Side-chain changes in a minibinder against a Brachybacterium MobC protein

The site on this MobC family plasmid mobilization relaxosome protein posed a problem of mixed chemistry: a long helical surface on which leucines, valines and a methionine lay among charged and amide side chains. The starting minibinder met it with two helices joined by a loop. All structures and outcomes were computed, and none was tested experimentally.

Target sequence: MVKLTDAEFAFLEALSEAQGVSKQAVLMRAVLTGGTDAAARYEQLLEALSRARFQLATVANNVNQLAFQANSFARGSNEPVSEDDVRAVMREVRSMIDRVDAIAGRIGGEDDR

Starting binder: DEAEEIIEEAIELARELRELAGELRELLARFERTAPREPSIEELIEQVDEFDRALERLLRVAERELERRRRER

Co-folded model of the target and the binder:
């Protein structure tokens, strides 16, 4: 029985974003490559990777909101967290998301190359 | 082996991401000390913990797949 709400959706979403194509195109490509050795064998890996990416993006968005609120905070007094510290962390987050997307694309794009 | 290298890169990335999760948690703890009345900080800390759990799962899956491929060589 097909389970649409778990690994398949997260898997398709990650591949769709990494490849820049629709989820339907991802599925058709997988079928045409003879059972998608990379996709089928790496399903749990890609799901875990996309879940981690989703959680990181969620945290990053919310840290951005917190930093925006801090913009109205009285500065320079007793605050140990600066806008520079937040900016540095967000740069790391962006870099990490890019690396996640690159690895996901390599895993899901073709054979296990 | 290219497949093993990609999986090893995923493992290294997951370890680096766990370090980032720790940095995020520490940053949020500093925010909490300076703005303790902000209820969304507690929710953010929970989200960082969820992120770290997702990373633990990623490591487990990646290490299992790496071991499987090494056995099949």
């Amino acid at each position: 029985m097909v389970k649409l709400t778990d690994a398949e959706f997260a898997f398709l979403e990650a591949l769709s974003e990494a490849q820049g194509v629709s989820k339907q195109a991802v599925l058709m490509r997988a079928v045409l490559t003879g059972g998608t050795d990379a996709a089928a064998r790496y399903e749990q890996l890609l799901e875990a990777l996309s879940r981690a990416r989703f959680q990181l993006a969620t945290v990053a968005n919310n840290v951005n909101q917190l930093a925006f609120q801090a913009n109205s905070f009285a500065r320079g007094s007793n605050e140990p967290v600066s806008e520079d510290d937040v900016r540095a962390v967000m740069r790391e987050v962006r870099s990490m998301i890019d690396r996640v997307d690159a690895i996901a694309g390599r895993i899901g794009g073709e054979d296990d190359r | 082996d290219e497949a093993e290298e990609i999986i090893e890169e995923a493992i290294e990335l997951a370890r680096e991401l766990r370090e980032l999760a720790g940095e995020l948690r520490e940053l949020l703890a500093r925010f909490e000390r300076t703005a303790p009345r902000e209820p969304s900080i507690e929710e953010l800390i929970e989200q960082v913990d969820e992120f770290d759990r997702a990373l633990e799962r990623l490591l487990r899956v990646a290490e299992r797949e790496l071991e499987r491929r090494r056995r099949e060589r």

Every change was to the binder, and each design was compared with the baseline, the best design up to that point.

1. Threonine in place of Ala54, with glutamate in place of Arg68, was predicted to strengthen binding. Ala54, in the second helix, had only grazed the target, whereas threonine packed against target Arg51 and Ala52 and hydrogen-bonded to Gln55. Glu68 made no stable contact but removed a positive charge beside target Arg41. Either change could have helped, and both entered the baseline.

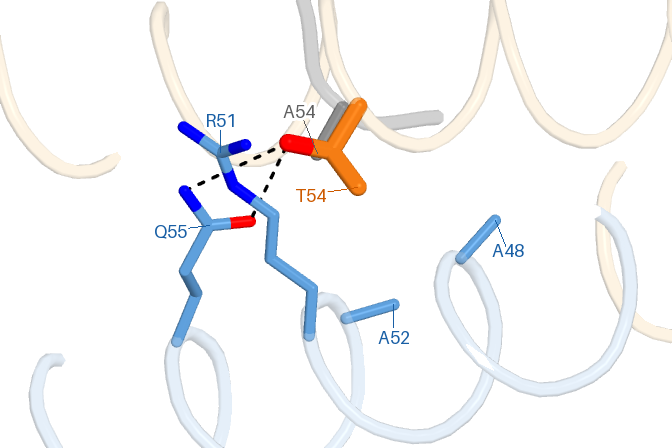
Threonine in place of Ala54 near target Ala48, Arg51, Ala52 and Gln55, with the old side chain gray, the new one orange and target residues blue. Here and below, any dashes link polar atoms that lie close in one sampled model; some don't hold up in repeat predictions, and the text doesn't count them.

2. Aspartate in place of Leu13 and serine in place of Glu50 gave a far poorer predicted binder, with no reliable pose. Leu13, in the first helix, had packed against target Arg99, Val100 and Ile103, while Glu50 only brushed Gln55. A carboxylate in that largely apolar patch was the likelier cause.

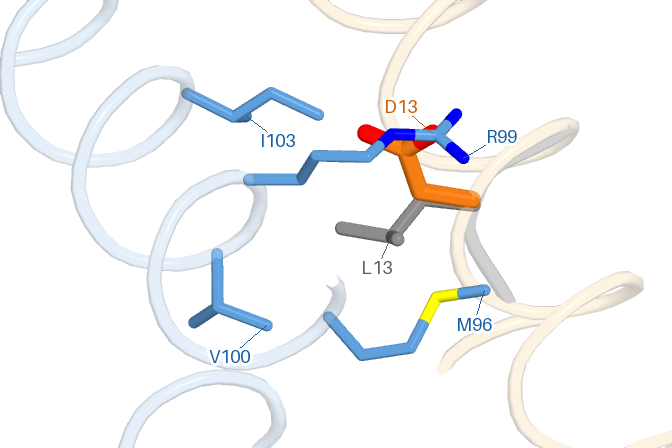
Aspartate in place of Leu13, overlaid on the baseline pose, with target Met96, Arg99, Val100 and Ile103.

3. With asparagine in place of Gln47 and phenylalanine in place of Val48, predicted affinity was much lower, and the binder could not be placed confidently. Gln47 had hydrogen-bonded to target Asn62, and Val48 had lightly touched Val59. The shorter amide may have fallen out of reach, or the ring may have crowded the helices.

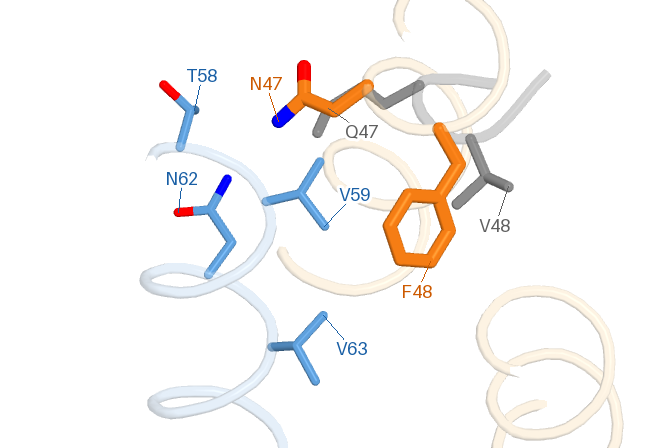
Asparagine in place of Gln47 and phenylalanine in place of Val48, with target Thr58, Val59, Asn62 and Val63.

4. Valine in place of Leu17, with alanine in place of Glu38, was predicted to be strongly deleterious and left the pose uncertain. Leu17 had rested on target Met96, and Glu38, in the loop, on target Leu66. Both replacements were shorter and plausibly gave up that packing.

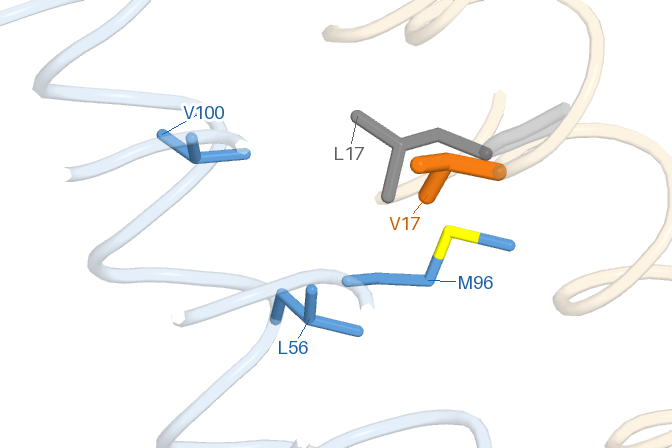
Valine in place of Leu17, with target Leu56, Met96 and Val100.

5. Valine in place of Leu13 and alanine in place of Phe51 were together predicted to weaken binding. Val13 kept target Arg99 and Ile103 but exchanged Val100 for Leu49. Ala51 still met target Ala52, Gln55 and Leu56, though presumably it buried less surface than the ring.

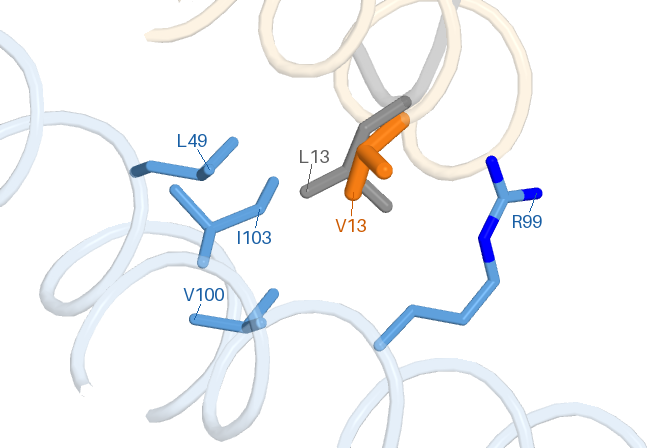
Valine in place of Leu13, with the old binder overlaid on the new pose, near target Leu49, Arg99, Val100 and Ile103.

6. Aspartate in place of Glu9 and threonine in place of Leu44 gave a better predicted binder. Asp9 preserved the salt bridge to target Arg106, and Thr44 stayed against Asn62 but left Leu66. Elsewhere, binder Leu24 and Leu27 gained packing on target Val59 and Val89, respectively, so the helices may have settled more favorably. Both changes were carried forward.

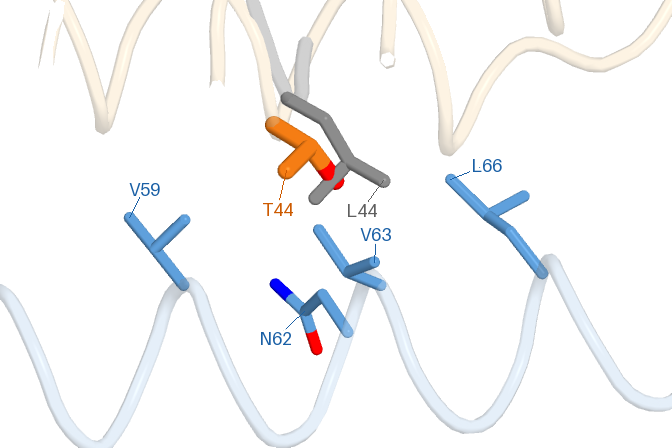
Threonine in place of Leu44, with target Val59, Asn62, Val63 and Leu66.

7. Valine in place of Ile7, with serine in place of Leu20, lowered predicted affinity sharply. Position 7 had little contact either way. Leu20, however, had spanned target Leu56, Glu92, Val93 and Met96. Serine hydrogen-bonded to Glu92 but lost Leu56 and Val93, probably a poor exchange for apolar burial.

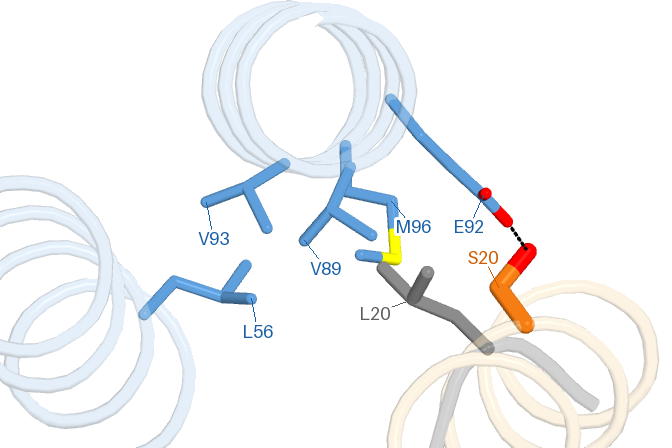
Serine in place of Leu20, with target Leu56, Val89, Glu92, Val93 and Met96.

8. Methionine in place of Ala35 and valine in place of Ile41 were predicted to be about neutral. Met35 reached from the loop to target Leu66, Gln69 and Ala70, where alanine had made no lasting contact, and Val41 still packed on Leu66. The added packing brought no net benefit, and the baseline stood.

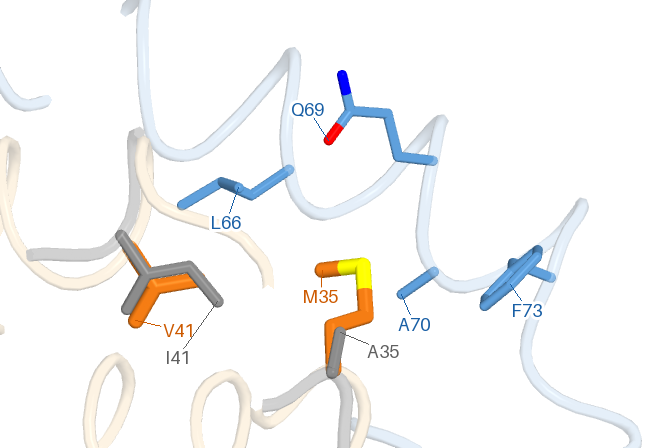
Methionine in place of Ala35 and valine in place of Ile41, with target Leu66, Gln69, Ala70 and Phe73.

9. Valine in place of Ile6, aspartate in place of Glu50, isoleucine in place of Phe51 and threonine in place of Glu68 gave a poorer predicted binder. Positions 6 and 50 kept their contacts. Ile51 lost target Ala52, and Thr68 lost the salt bridge that Glu68 formed with target Arg41 in this baseline. Either loss could have contributed.

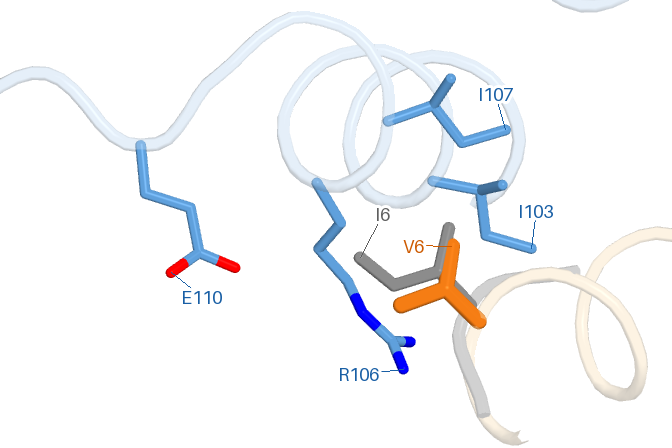
Valine in place of Ile6, with target Ile103, Arg106, Ile107 and Glu110.

10. Leucine in place of Glu16, histidine in place of Leu28, glutamate in place of Gln47 and aspartate in place of Glu50 were predicted to weaken binding greatly. Leu16 still packed on target Met96 but could not form the salt bridge to Arg99. The other three kept their contacts, including the hydrogen bond to target Asn62, so the contacts explained the drop only partly.

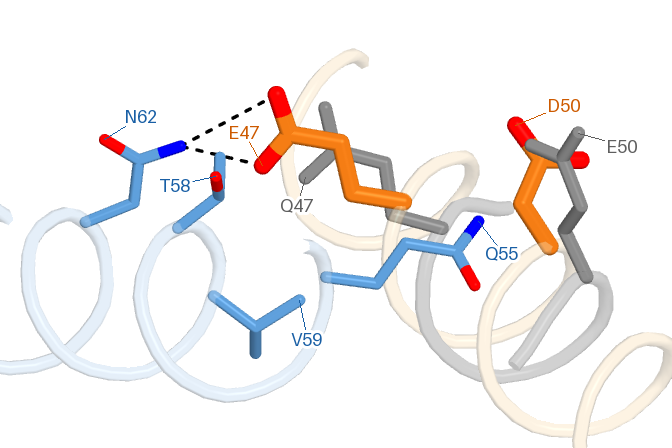
Glutamate in place of Gln47 and aspartate in place of Glu50, with target Gln55, Thr58, Val59 and Asn62.

11. With tryptophan in place of Ile7, phenylalanine in place of Leu13, lysine in place of Arg30 and tryptophan in place of Phe51, predicted affinity was far lower, and no dependable pose emerged. Leu13 and Phe51 had already been well packed, so larger rings may not have fitted. The salt bridge from position 30 to target Asp85 may also have suffered.

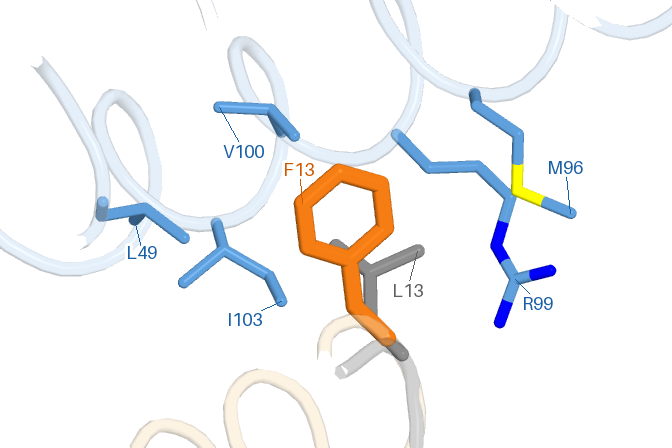
Phenylalanine in place of Leu13, overlaid on the baseline pose, with target Leu49, Met96, Arg99, Val100 and Ile103.

12. Proline in place of Glu16 and glutamine in place of Leu20 were predicted to be deleterious. Proline, which tends to distort helices, kept target Met96 but lost the salt bridge to Arg99. Gln20 retained target Glu92 and Val93 but lost Leu56 and Met96, again suggesting a preference for an apolar side chain there.

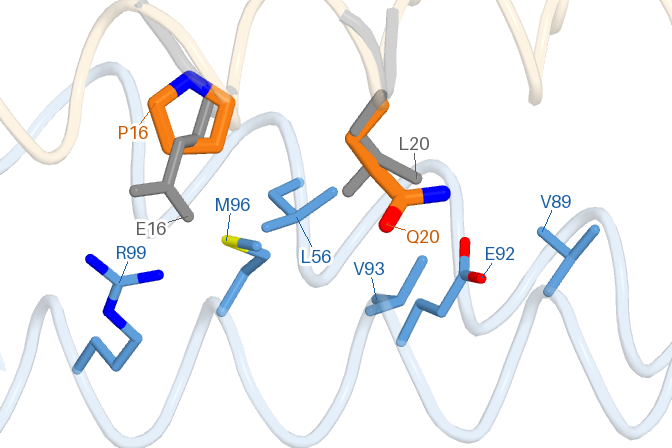
Glutamine in place of Leu20 and proline in place of Glu16, with target Leu56, Glu92, Val93, Met96 and Arg99.

13. Lysine in place of Ser40, with valine in place of Ile41, left predicted affinity essentially unchanged. Serine had only grazed target Leu66, whereas lysine packed against it and hydrogen-bonded to Gln65; Val41 again kept Leu66. The new bond may have been too exposed to matter, and neither change was retained.

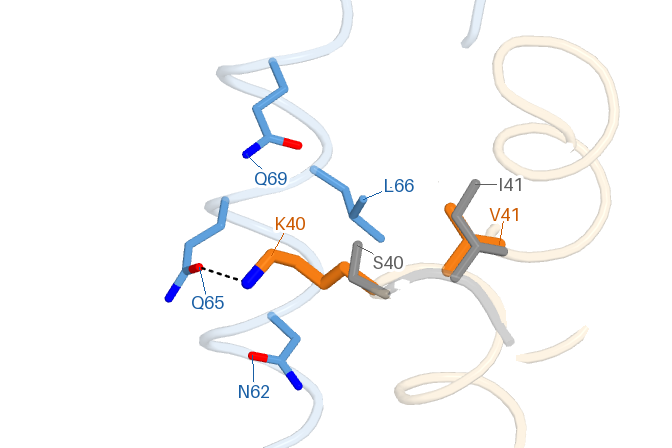
Lysine in place of Ser40 and valine in place of Ile41, with target Asn62, Gln65, Leu66 and Gln69.

14. Alanine in place of Leu28 and glycine in place of Arg57 were predicted to weaken binding. Ala28 lost light contact with target Val63 and Leu66. Gly57 removed a like-charge approach to target Arg51, but glycine favors helices poorly, which may have outweighed that relief.

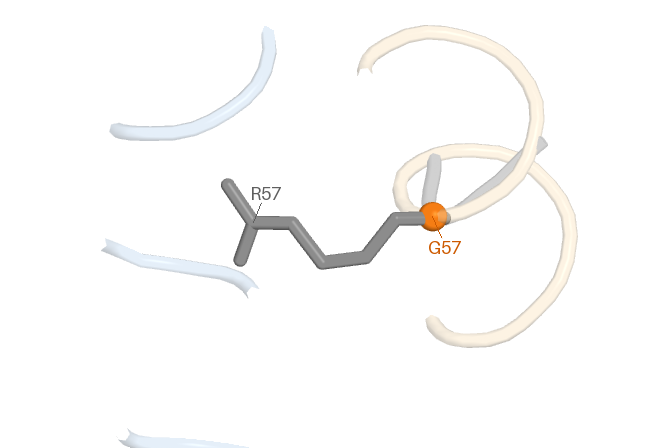
Glycine in place of Arg57, with the old binder overlaid on the new pose and no target residue close enough to draw.

15. Threonine in place of Glu38, alanine in place of Glu50, aspartate in place of Arg57 and glutamine in place of Glu65 were predicted to be roughly neutral. Positions 38 and 50 had been marginal in this baseline. Asp57 removed the like charge near target Arg51, while Gln65 traded a salt bridge with target Arg41 for a hydrogen bond to its backbone. These effects may have cancelled, and the baseline was kept.

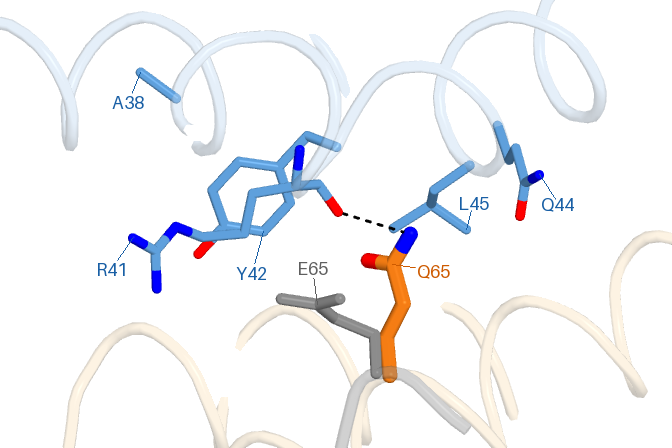
Glutamine in place of Glu65, with target Ala38, Arg41, Tyr42, Gln44 and Leu45.

16. Arginine in place of Glu5, alanine in place of Ile6, isoleucine in place of Phe31 and leucine in place of Glu65 were predicted to be beneficial. Leu65 exchanged the salt bridge for packing on target Arg41, Tyr42 and Leu45. Ile31 kept target Leu66, Ala67 and Val81 but lost Ala70, and Ala6 lost target Ile107. Arg5, like the glutamate before it, only brushed target Arg106, which gained a salt bridge from binder Glu2. The new packing at position 65 was a plausible, though not isolated, source of the gain. All four changes were kept.

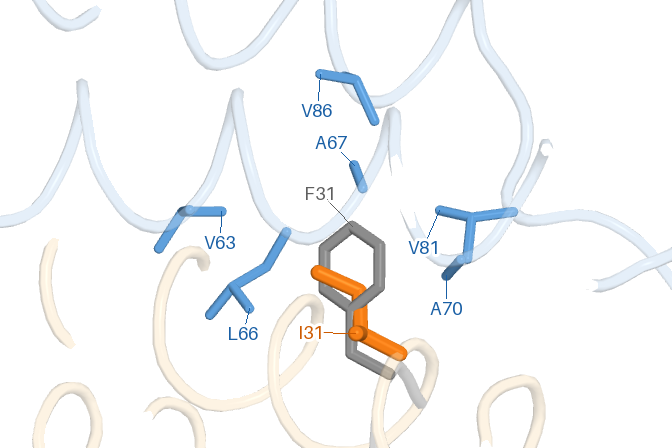
Isoleucine in place of Phe31, with target Val63, Leu66, Ala67, Ala70, Val81 and Val86.

Design 16, which also carried the changes from designs 1 and 6, was the best overall. It was a far better predicted binder than the start, with a confidently modelled interface.

Final binder: DEAERAIEDAIELARELRELAGELRELLARIERTAPREPSIEETIEQVDEFDRTLERLLRVAERLLEERRRER

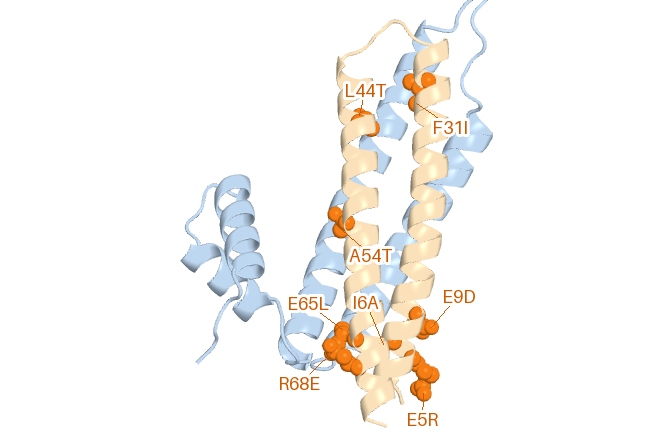
The final complex, with the target pale blue, the binder pale orange and side chains that differ from the start as orange spheres.

Although no change was tested alone, the predictions favored an apolar core of well-matched size: binder Leu13 against target Val100 and Ile103, Leu17 and Leu20 around Met96, and Phe51 against Ala52 and Leu56. Binder Ile31 and Leu65 extended this packing toward target Leu66 and Tyr42, respectively. Along the edges, the favored designs had acidic residues at binder positions 9, 16 and 68, facing target Arg106, Arg99 and Arg41, together with binder Arg30 at Asp85, Gln47 at Asn62 and Thr54 at Gln55. The predictions argued against polar or shortened side chains at binder positions 13 and 20, larger rings at 13, 48 and 51, and proline or glycine within the helices. Extra contacts in and beside the loop offered no predicted gain.